Substitutions in a minibinder against an SRPBCC family protein

A phenylalanine on one of the target's strands marked the site, offering an aromatic surface among charged neighbors. The target was an SRPBCC family protein, and the binder was a helical miniprotein of 72 residues. All structures and binding outcomes here were computed, and none was checked by experiment.

Target sequence: MATASATIDIPASADKVWQLIGGFNSLPDWLPFIAQSELSEGGRVRSLRTADGAEVVERLRTFDDAAKTYSYSIVQAPFPATDYLATILVETQGDGARVTWSGRFAPQGVSEEEVVALFSGIYQGGLEALRANYPG

Starting binder sequence: QDLSDDEQLEQARRRDLEQAAADALDPGGETRRRRLARRRKRRFLNSPAGRRFLRENYPGYSPEEVYSMFFP

Predicted starting complex, target first:
Amino acid sequence: MATASATIDIPASADKVWQLIGGFNSLPDWLPFIAQSELSEGGRVRSLRTADGAEVVERLRTFDDAAKTYSYSIVQAPFPATDYLATILVETQGDGARVTWSGRFAPQGVSEEEVVALFSGIYQGGLEALRANYPG
Amino acid sequence: QDLSDDEQLEQARRRDLEQAAADALDPGGETRRRRLARRRKRRFLNSPAGRRFLRENYPGYSPEEVYSMFFP
Repeated sequence: MATASATIDIPASADKVWQLIGGFNSLPDWLPFIAQSELSEGGRVRSLRTADGAEVVERLRTFDDAAKTYSYSIVQAPFPATDYLATILVETQGDGARVTWSGRFAPQGVSEEEVVALFSGIYQGGLEALRANYPG
Repeated sequence: QDLSDDEQLEQARRRDLEQAAADALDPGGETRRRRLARRRKRRFLNSPAGRRFLRENYPGYSPEEVYSMFFP
């Protein structure tokens, strides 16, 4: 079982950041590589289309609005991994916020290093895109 | 307090439904939220961090091809 994690500090309050990223259907609002998101199964599943046309289907596992965190698993995706569980967390950090995006997964048909690099790149790239919208 | 699975889903649904209701108040075919998201995407992809992201994740594409992919 492998892991990846990225953390970034944002010069905006945790409440303001969570308002943008806390919705399970909100990925197109802040992730440039997600073009569309549609909810199904009463809001428990999100069906995503990436900028390059891939389909990713994810299932909500936990959600806590007061704690500003949710976790999700992959139902279907063109990623070389199984047993995926990831978490987004927003915490207050001084006058700003700290956002952590982390996951655990097992490599499928690739090396551990390869799958860790894939998800580390996704998490870090997504958080850098998020921060770029909050000039400090 | 521990939240049940149903309570967690309801919290998630409420947040998504509130955003959808706010979007429905916008006139025309493109909401304010979509316009802001497009502006955020453009700002990021034109930044040094965004250019690094493109090199790392789309290494076989020219800048023009990547731009067309993100802004069809």

In the starting model, binder helix 1 lay across target F63 and the G23–N25 loop. Helix 2 ran past target D29 and P32, while helices 3 and 4 met target F33. Each variant was compared with the parent sequence, the best design up to that point. Substitutions always refer to the binder.

Variant 1. The binder received L9I, R15Q and F70H, and the predicted outcome was a large decline in binding. In helix 1, L9 had rested on target R44, and R15 had formed a salt bridge with target D65. In helix 4, F70 had covered target P32, F33 and A51. Glutamine lacks the charge for that bridge, and histidine is more polar than phenylalanine, so either may have been costly. The variant had no reliable pose in which to check this.

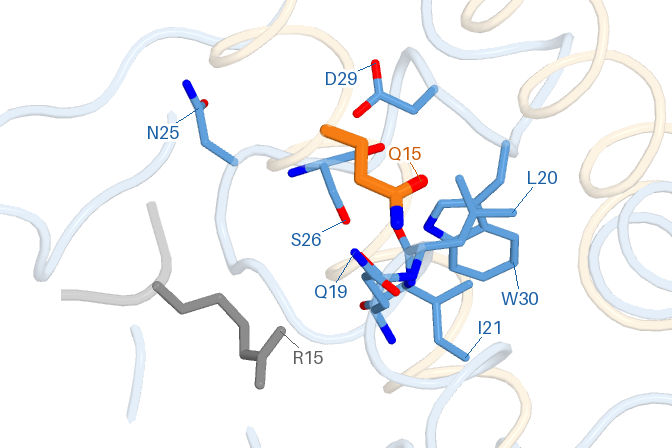
R15Q on the parent's pose near target Q19, N25 and D29, with the old side chain gray, the new one orange and target residues blue. Throughout, dashed lines are the polar contacts of just the one model drawn; the description keeps to bonds found in a majority of the models.

Variant 2. What Q11W and R15H produced was much weaker predicted binding. Binder Q11, in helix 1, had lain against target F63 and D65 and hydrogen-bonded to the D65 backbone. Tryptophan is much bulkier and lacks that amide, while the shorter, mostly neutral histidine is a poor stand-in for arginine at a salt bridge. Both changes plausibly disturbed the hold on D65, though no dependable pose emerged.

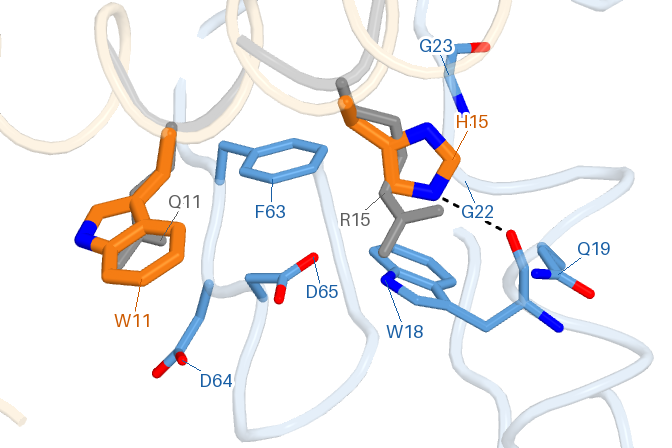
R15H and Q11W near target G22, G23, F63 and D65.

Variant 3. When introduced together, A12V and Y58M severely impaired predicted binding, leaving the binder's placement uncertain. Binder A12 had sat against target F63, where a branched valine might crowd the helix. Binder Y58, in a loop, had touched target D52, and methionine gave up its flat ring. The two effects could not be separated.

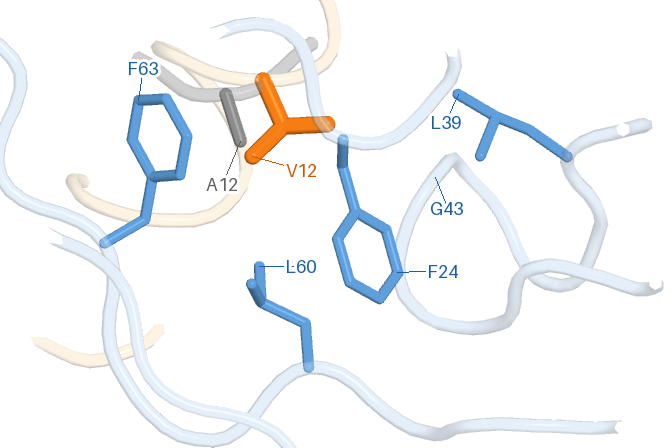
A12V near target F24, L39, L60 and F63.

Variant 4. The next changes were L3V and F70Y, and the computed outcome was a steep decline. Binder L3, in the N-terminal loop, had only grazed target F63 and D64, which made F70Y the likelier cause. Tyrosine adds a hydroxyl that may have lacked room or a partner among target P32, F33 and A51. No pose was firm enough to confirm this.

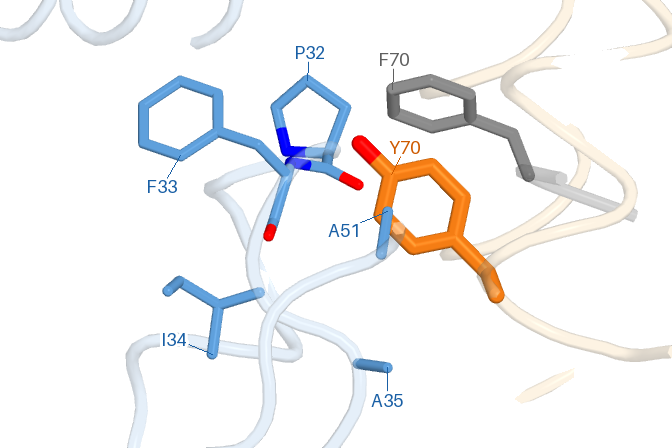
F70Y on the parent's pose near target P32, F33 and A51.

Variant 5. Pairing F44L with F70Y produced far weaker modelled binding, again without a settled pose. Binder F44, in helix 2, had spanned target P32 and the helix carrying E128, A129 and A132. Leucine is also hydrophobic but offers less surface to bridge them. Because F70Y was present too, the cost of F44L itself remained unknown.

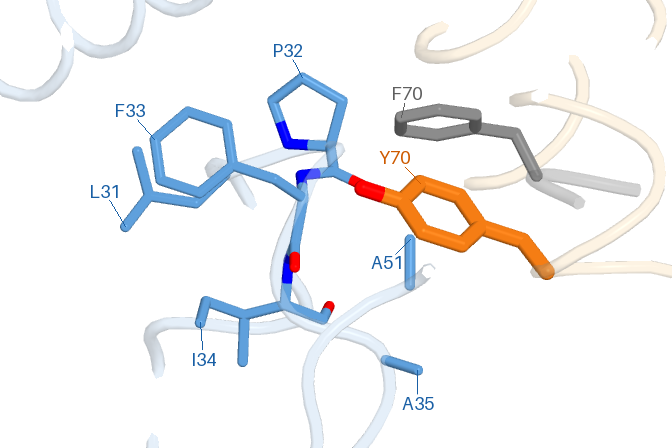
F70Y on the parent's pose near target L31, P32, F33 and A51.

Variant 6. Introducing Q19I and F53W improved predicted binding. Binder position 19, in helix 1, went from having no consistent contact to brushing target Q19, G23 and S26. In helix 3, W53 lay on target F33 and G125 as the phenylalanine had, and the absence of a side chain on that glycine may have left room for the larger ring. Elsewhere, binder D5 gained a salt bridge to target R44, and binder R15 and D16 reached target F63 and F24, respectively. Neither substitution could be credited alone, and both were carried into the new parent sequence.

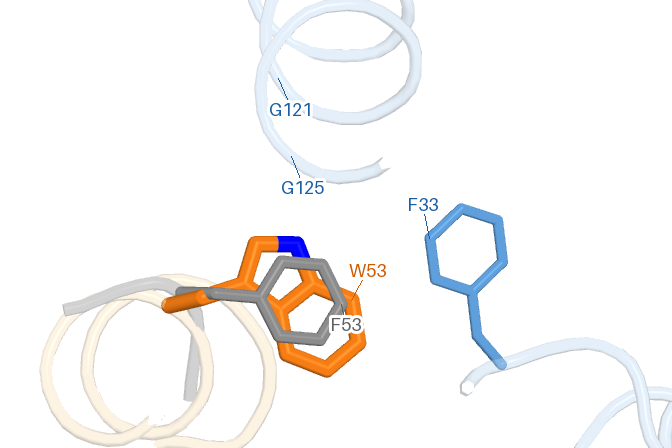
F53W near target F33, G121 and G125.

Variant 7. The binder was given L9V and K41H, and the expected outcome was a large drop in binding. The shorter V9 still touched target R44 but no longer G43. In helix 2, H41 stayed on target P32, as the lysine had. Binder D6 gained a salt bridge to target R44, but binder R13 and R40 lost their hydrogen bonds to the backbones of target G42 and D29. This suggested that both helices were seated less well.

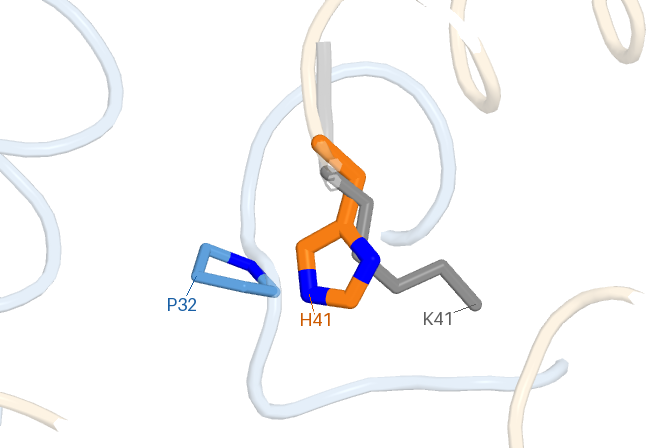
K41H beside target P32.

Variant 8. What D5L, A12G and R33Y yielded was much weaker predicted binding, with no trustworthy pose. Neutral side chains replaced two salt-bridge partners: binder D5 had paired with target R44, and binder R33, in helix 2, with target D29. Glycine also removed the methyl group that met target F63, and it tends to destabilize helices. Any of these could have contributed.

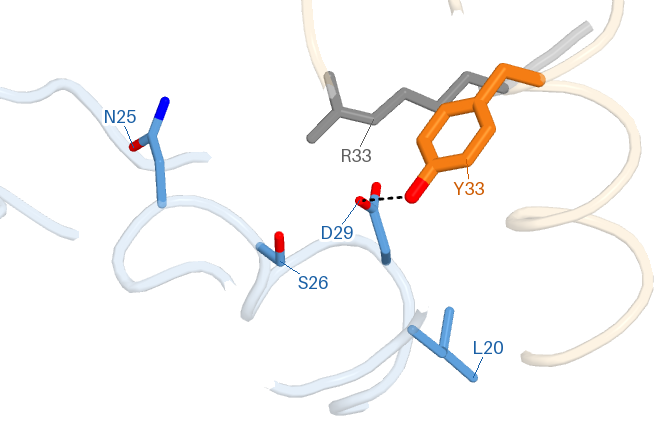
R33Y near target L20, N25, S26 and D29.

Variant 9. When combined, Q11V, I19N and K41W sharply impaired computed binding. Binder V11 still touched target F63 and D65 but could not make glutamine's hydrogen bond to the D65 backbone. Binder N19 gained a hydrogen bond to target S26, and W41 extended from target P32 to A129. Meanwhile, the salt bridge to target R44 passed from binder D5 to D6, and binder Q8 and A37 lost touch with target T62 and D29, respectively. The new contacts apparently did not make up for the losses.

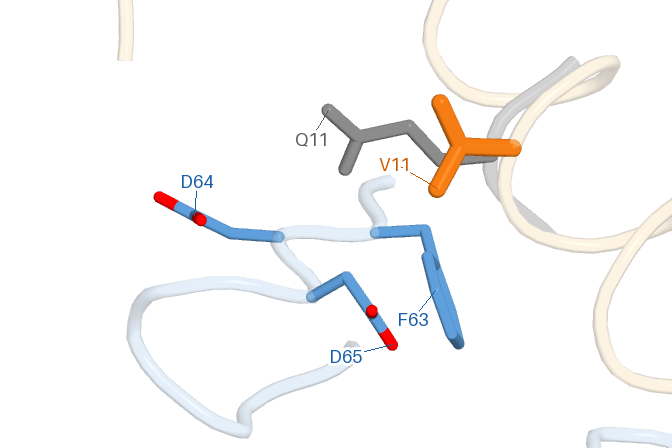
Q11V near target F63, D64 and D65.

Variant 10. The changes were A37R, R43A and the reversion W53F, and the predicted outcome was a decline. In helix 2, R37 added a salt bridge to target D29 and reached P28. Binder A43 lost arginine's hydrogen bond to target N133, although binder R40 picked one up. Binder F53 kept target F33 but lost G125. The result was consistent with a preference for tryptophan at 53, without isolating it, and showed that an added salt bridge did not guarantee a gain.

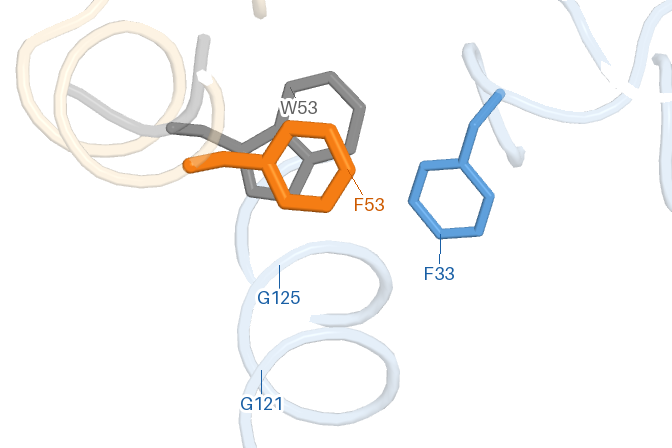
W53F near target F33, G121 and G125.

Variant 11. Together, R13K and M69S produced far weaker modelled binding. In helix 1, K13 only skimmed target G42 and lost the backbone hydrogen bond made by the longer arginine. In helix 4, the small, polar S69 no longer reached target A51 and D52, which methionine had covered. Binder K41 gained hydrogen bonds to the backbones of target P28 and I34, but these seemed not to compensate for losses at both ends of the interface.

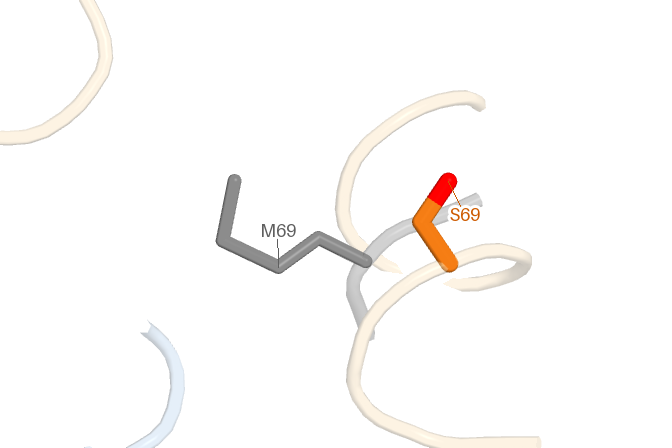
M69S, with the parent laid onto the variant's pose and no target residue close enough to draw.

Variant 12. Introducing P59G and V66L improved expected binding. Neither position, one in a loop and the other in helix 4, touched the target consistently before or after, so contacts did not explain the gain. A more flexible loop and the greater helix preference of leucine may have helped position helix 4. Both substitutions joined the parent sequence.

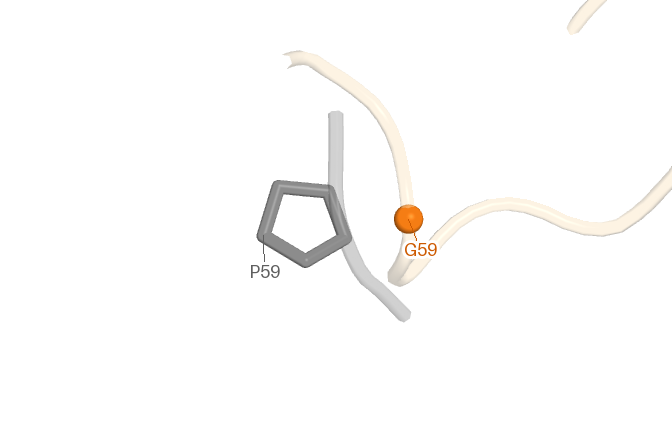
P59G, with no target residue close enough to draw.

Variant 13. The binder received L9Y, D26E and R42A, and the computed outcome was an improvement. Binder Y9 kept the contact with target R44 and extended to L60; an aromatic ring is well suited to lying against both an arginine and a leucine. Binder positions 26, in a loop, and 42, in helix 2, had no stable target contact in either form. The gain came despite loss of the salt bridge between binder D5 and target R44, and of binder R13's packing on target G42. L9Y was the most visible explanation, though it was not tested alone, and all three were carried forward.

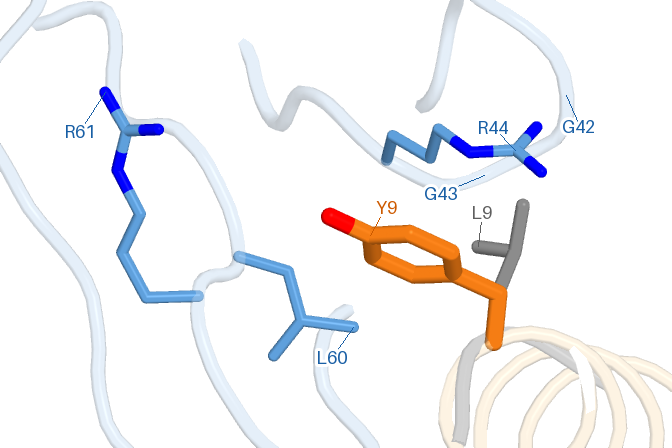
L9Y near target G43, R44 and L60.

Variant 14. What K41D and F44V produced was much weaker predicted binding, and the binder had no well-defined pose. Both original residues had lain on target P32. Aspartate removed lysine's long aliphatic stem and put a negative charge on a helix that faced acidic target D29. Valine was probably too small to span from P32 to the target's A129 helix, in keeping with the earlier variant containing F44L.

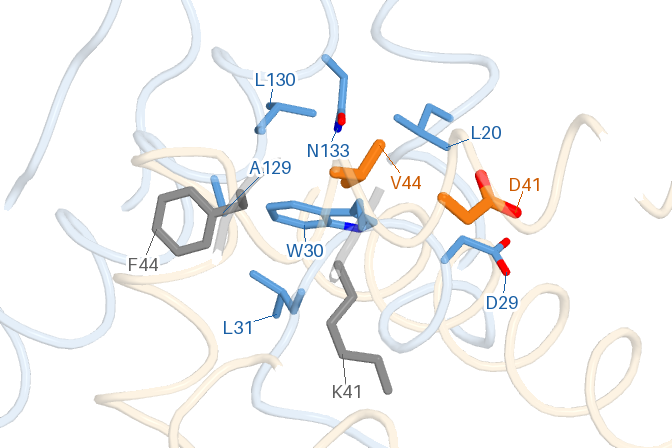
F44V and K41D on the parent's pose near target D29, W30, A129 and N133.

Variant 15. When introduced, D2E and E18R had essentially no effect on predicted binding. Binder position 2, in the N-terminal loop, made no lasting contact either way. In helix 1, R18 came just within reach of target D65 but formed no salt bridge, so the charge reversal apparently added little. The parent sequence was retained.

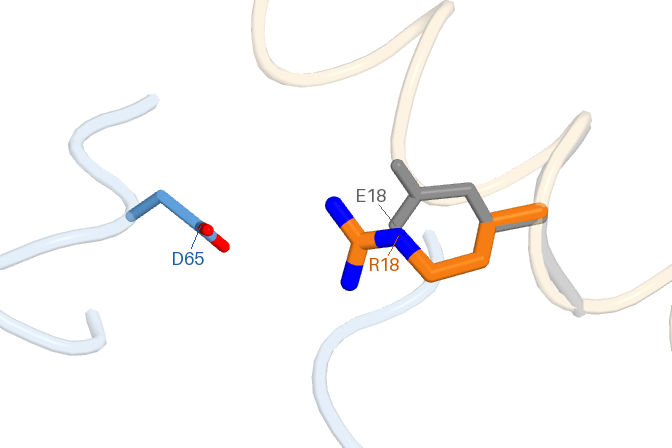
E18R near target D65.

Variant 16. The binder was given G28S, R34E and Y67R, and modelled binding stayed about the same. These positions, in a loop, helix 2 and helix 4, had no regular contact with the target before or after, which may explain why even changes of charge were tolerated. None was carried forward.

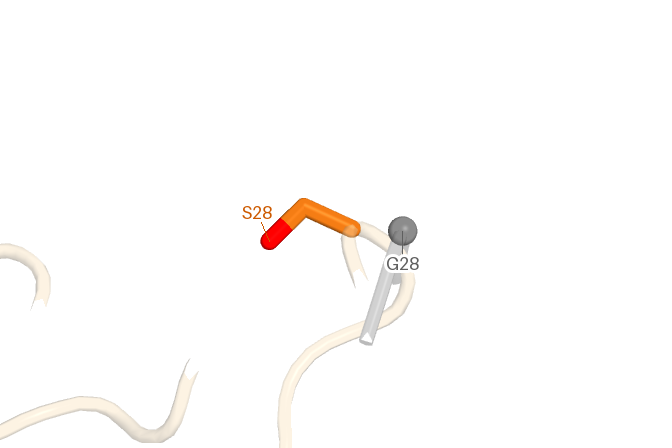
G28S, with no target residue close enough to draw.

The best design was variant 13, which carried L9Y, Q19I, D26E, R42A, F53W, P59G and V66L. Its interface was modelled with confidence, and its predicted binding was far better than that of the starting design.

Final binder sequence: QDLSDDEQYEQARRRDLEIAAADALEPGGETRRRRLARRRKARFLNSPAGRRWLRENYGGYSPEELYSMFFP

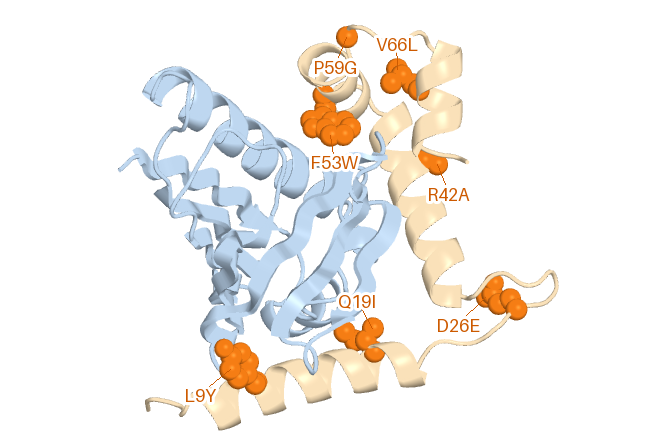
The final complex, with the target pale blue, the binder pale orange and side chains that differ from the start shown as orange spheres.

Because substitutions always came in groups, the preferences of single positions remained inferences. Along helix 1, the predictions favored Q8, Q11 and a small A12 around target F63, with the glutamines hydrogen-bonding to the target backbone. They also favored R15 opposite target D65 and an aromatic Y9 over target R44 and L60. Binder D16, never varied, hydrogen-bonded to the backbone of target F24 and N25.

On the rest of the interface, the predictions favored binder R33 and R40 at target D29, and the long K41 on target P32. Large hydrophobic side chains completed the surface: binder F44 between target P32 and A129, W53 on F33, and M69 and F70 around A51. They disfavored variants that removed the positive charge at binder 15 or 33, shrank 44 or 69, made 70 more polar, or replaced Q11, A12 or K41.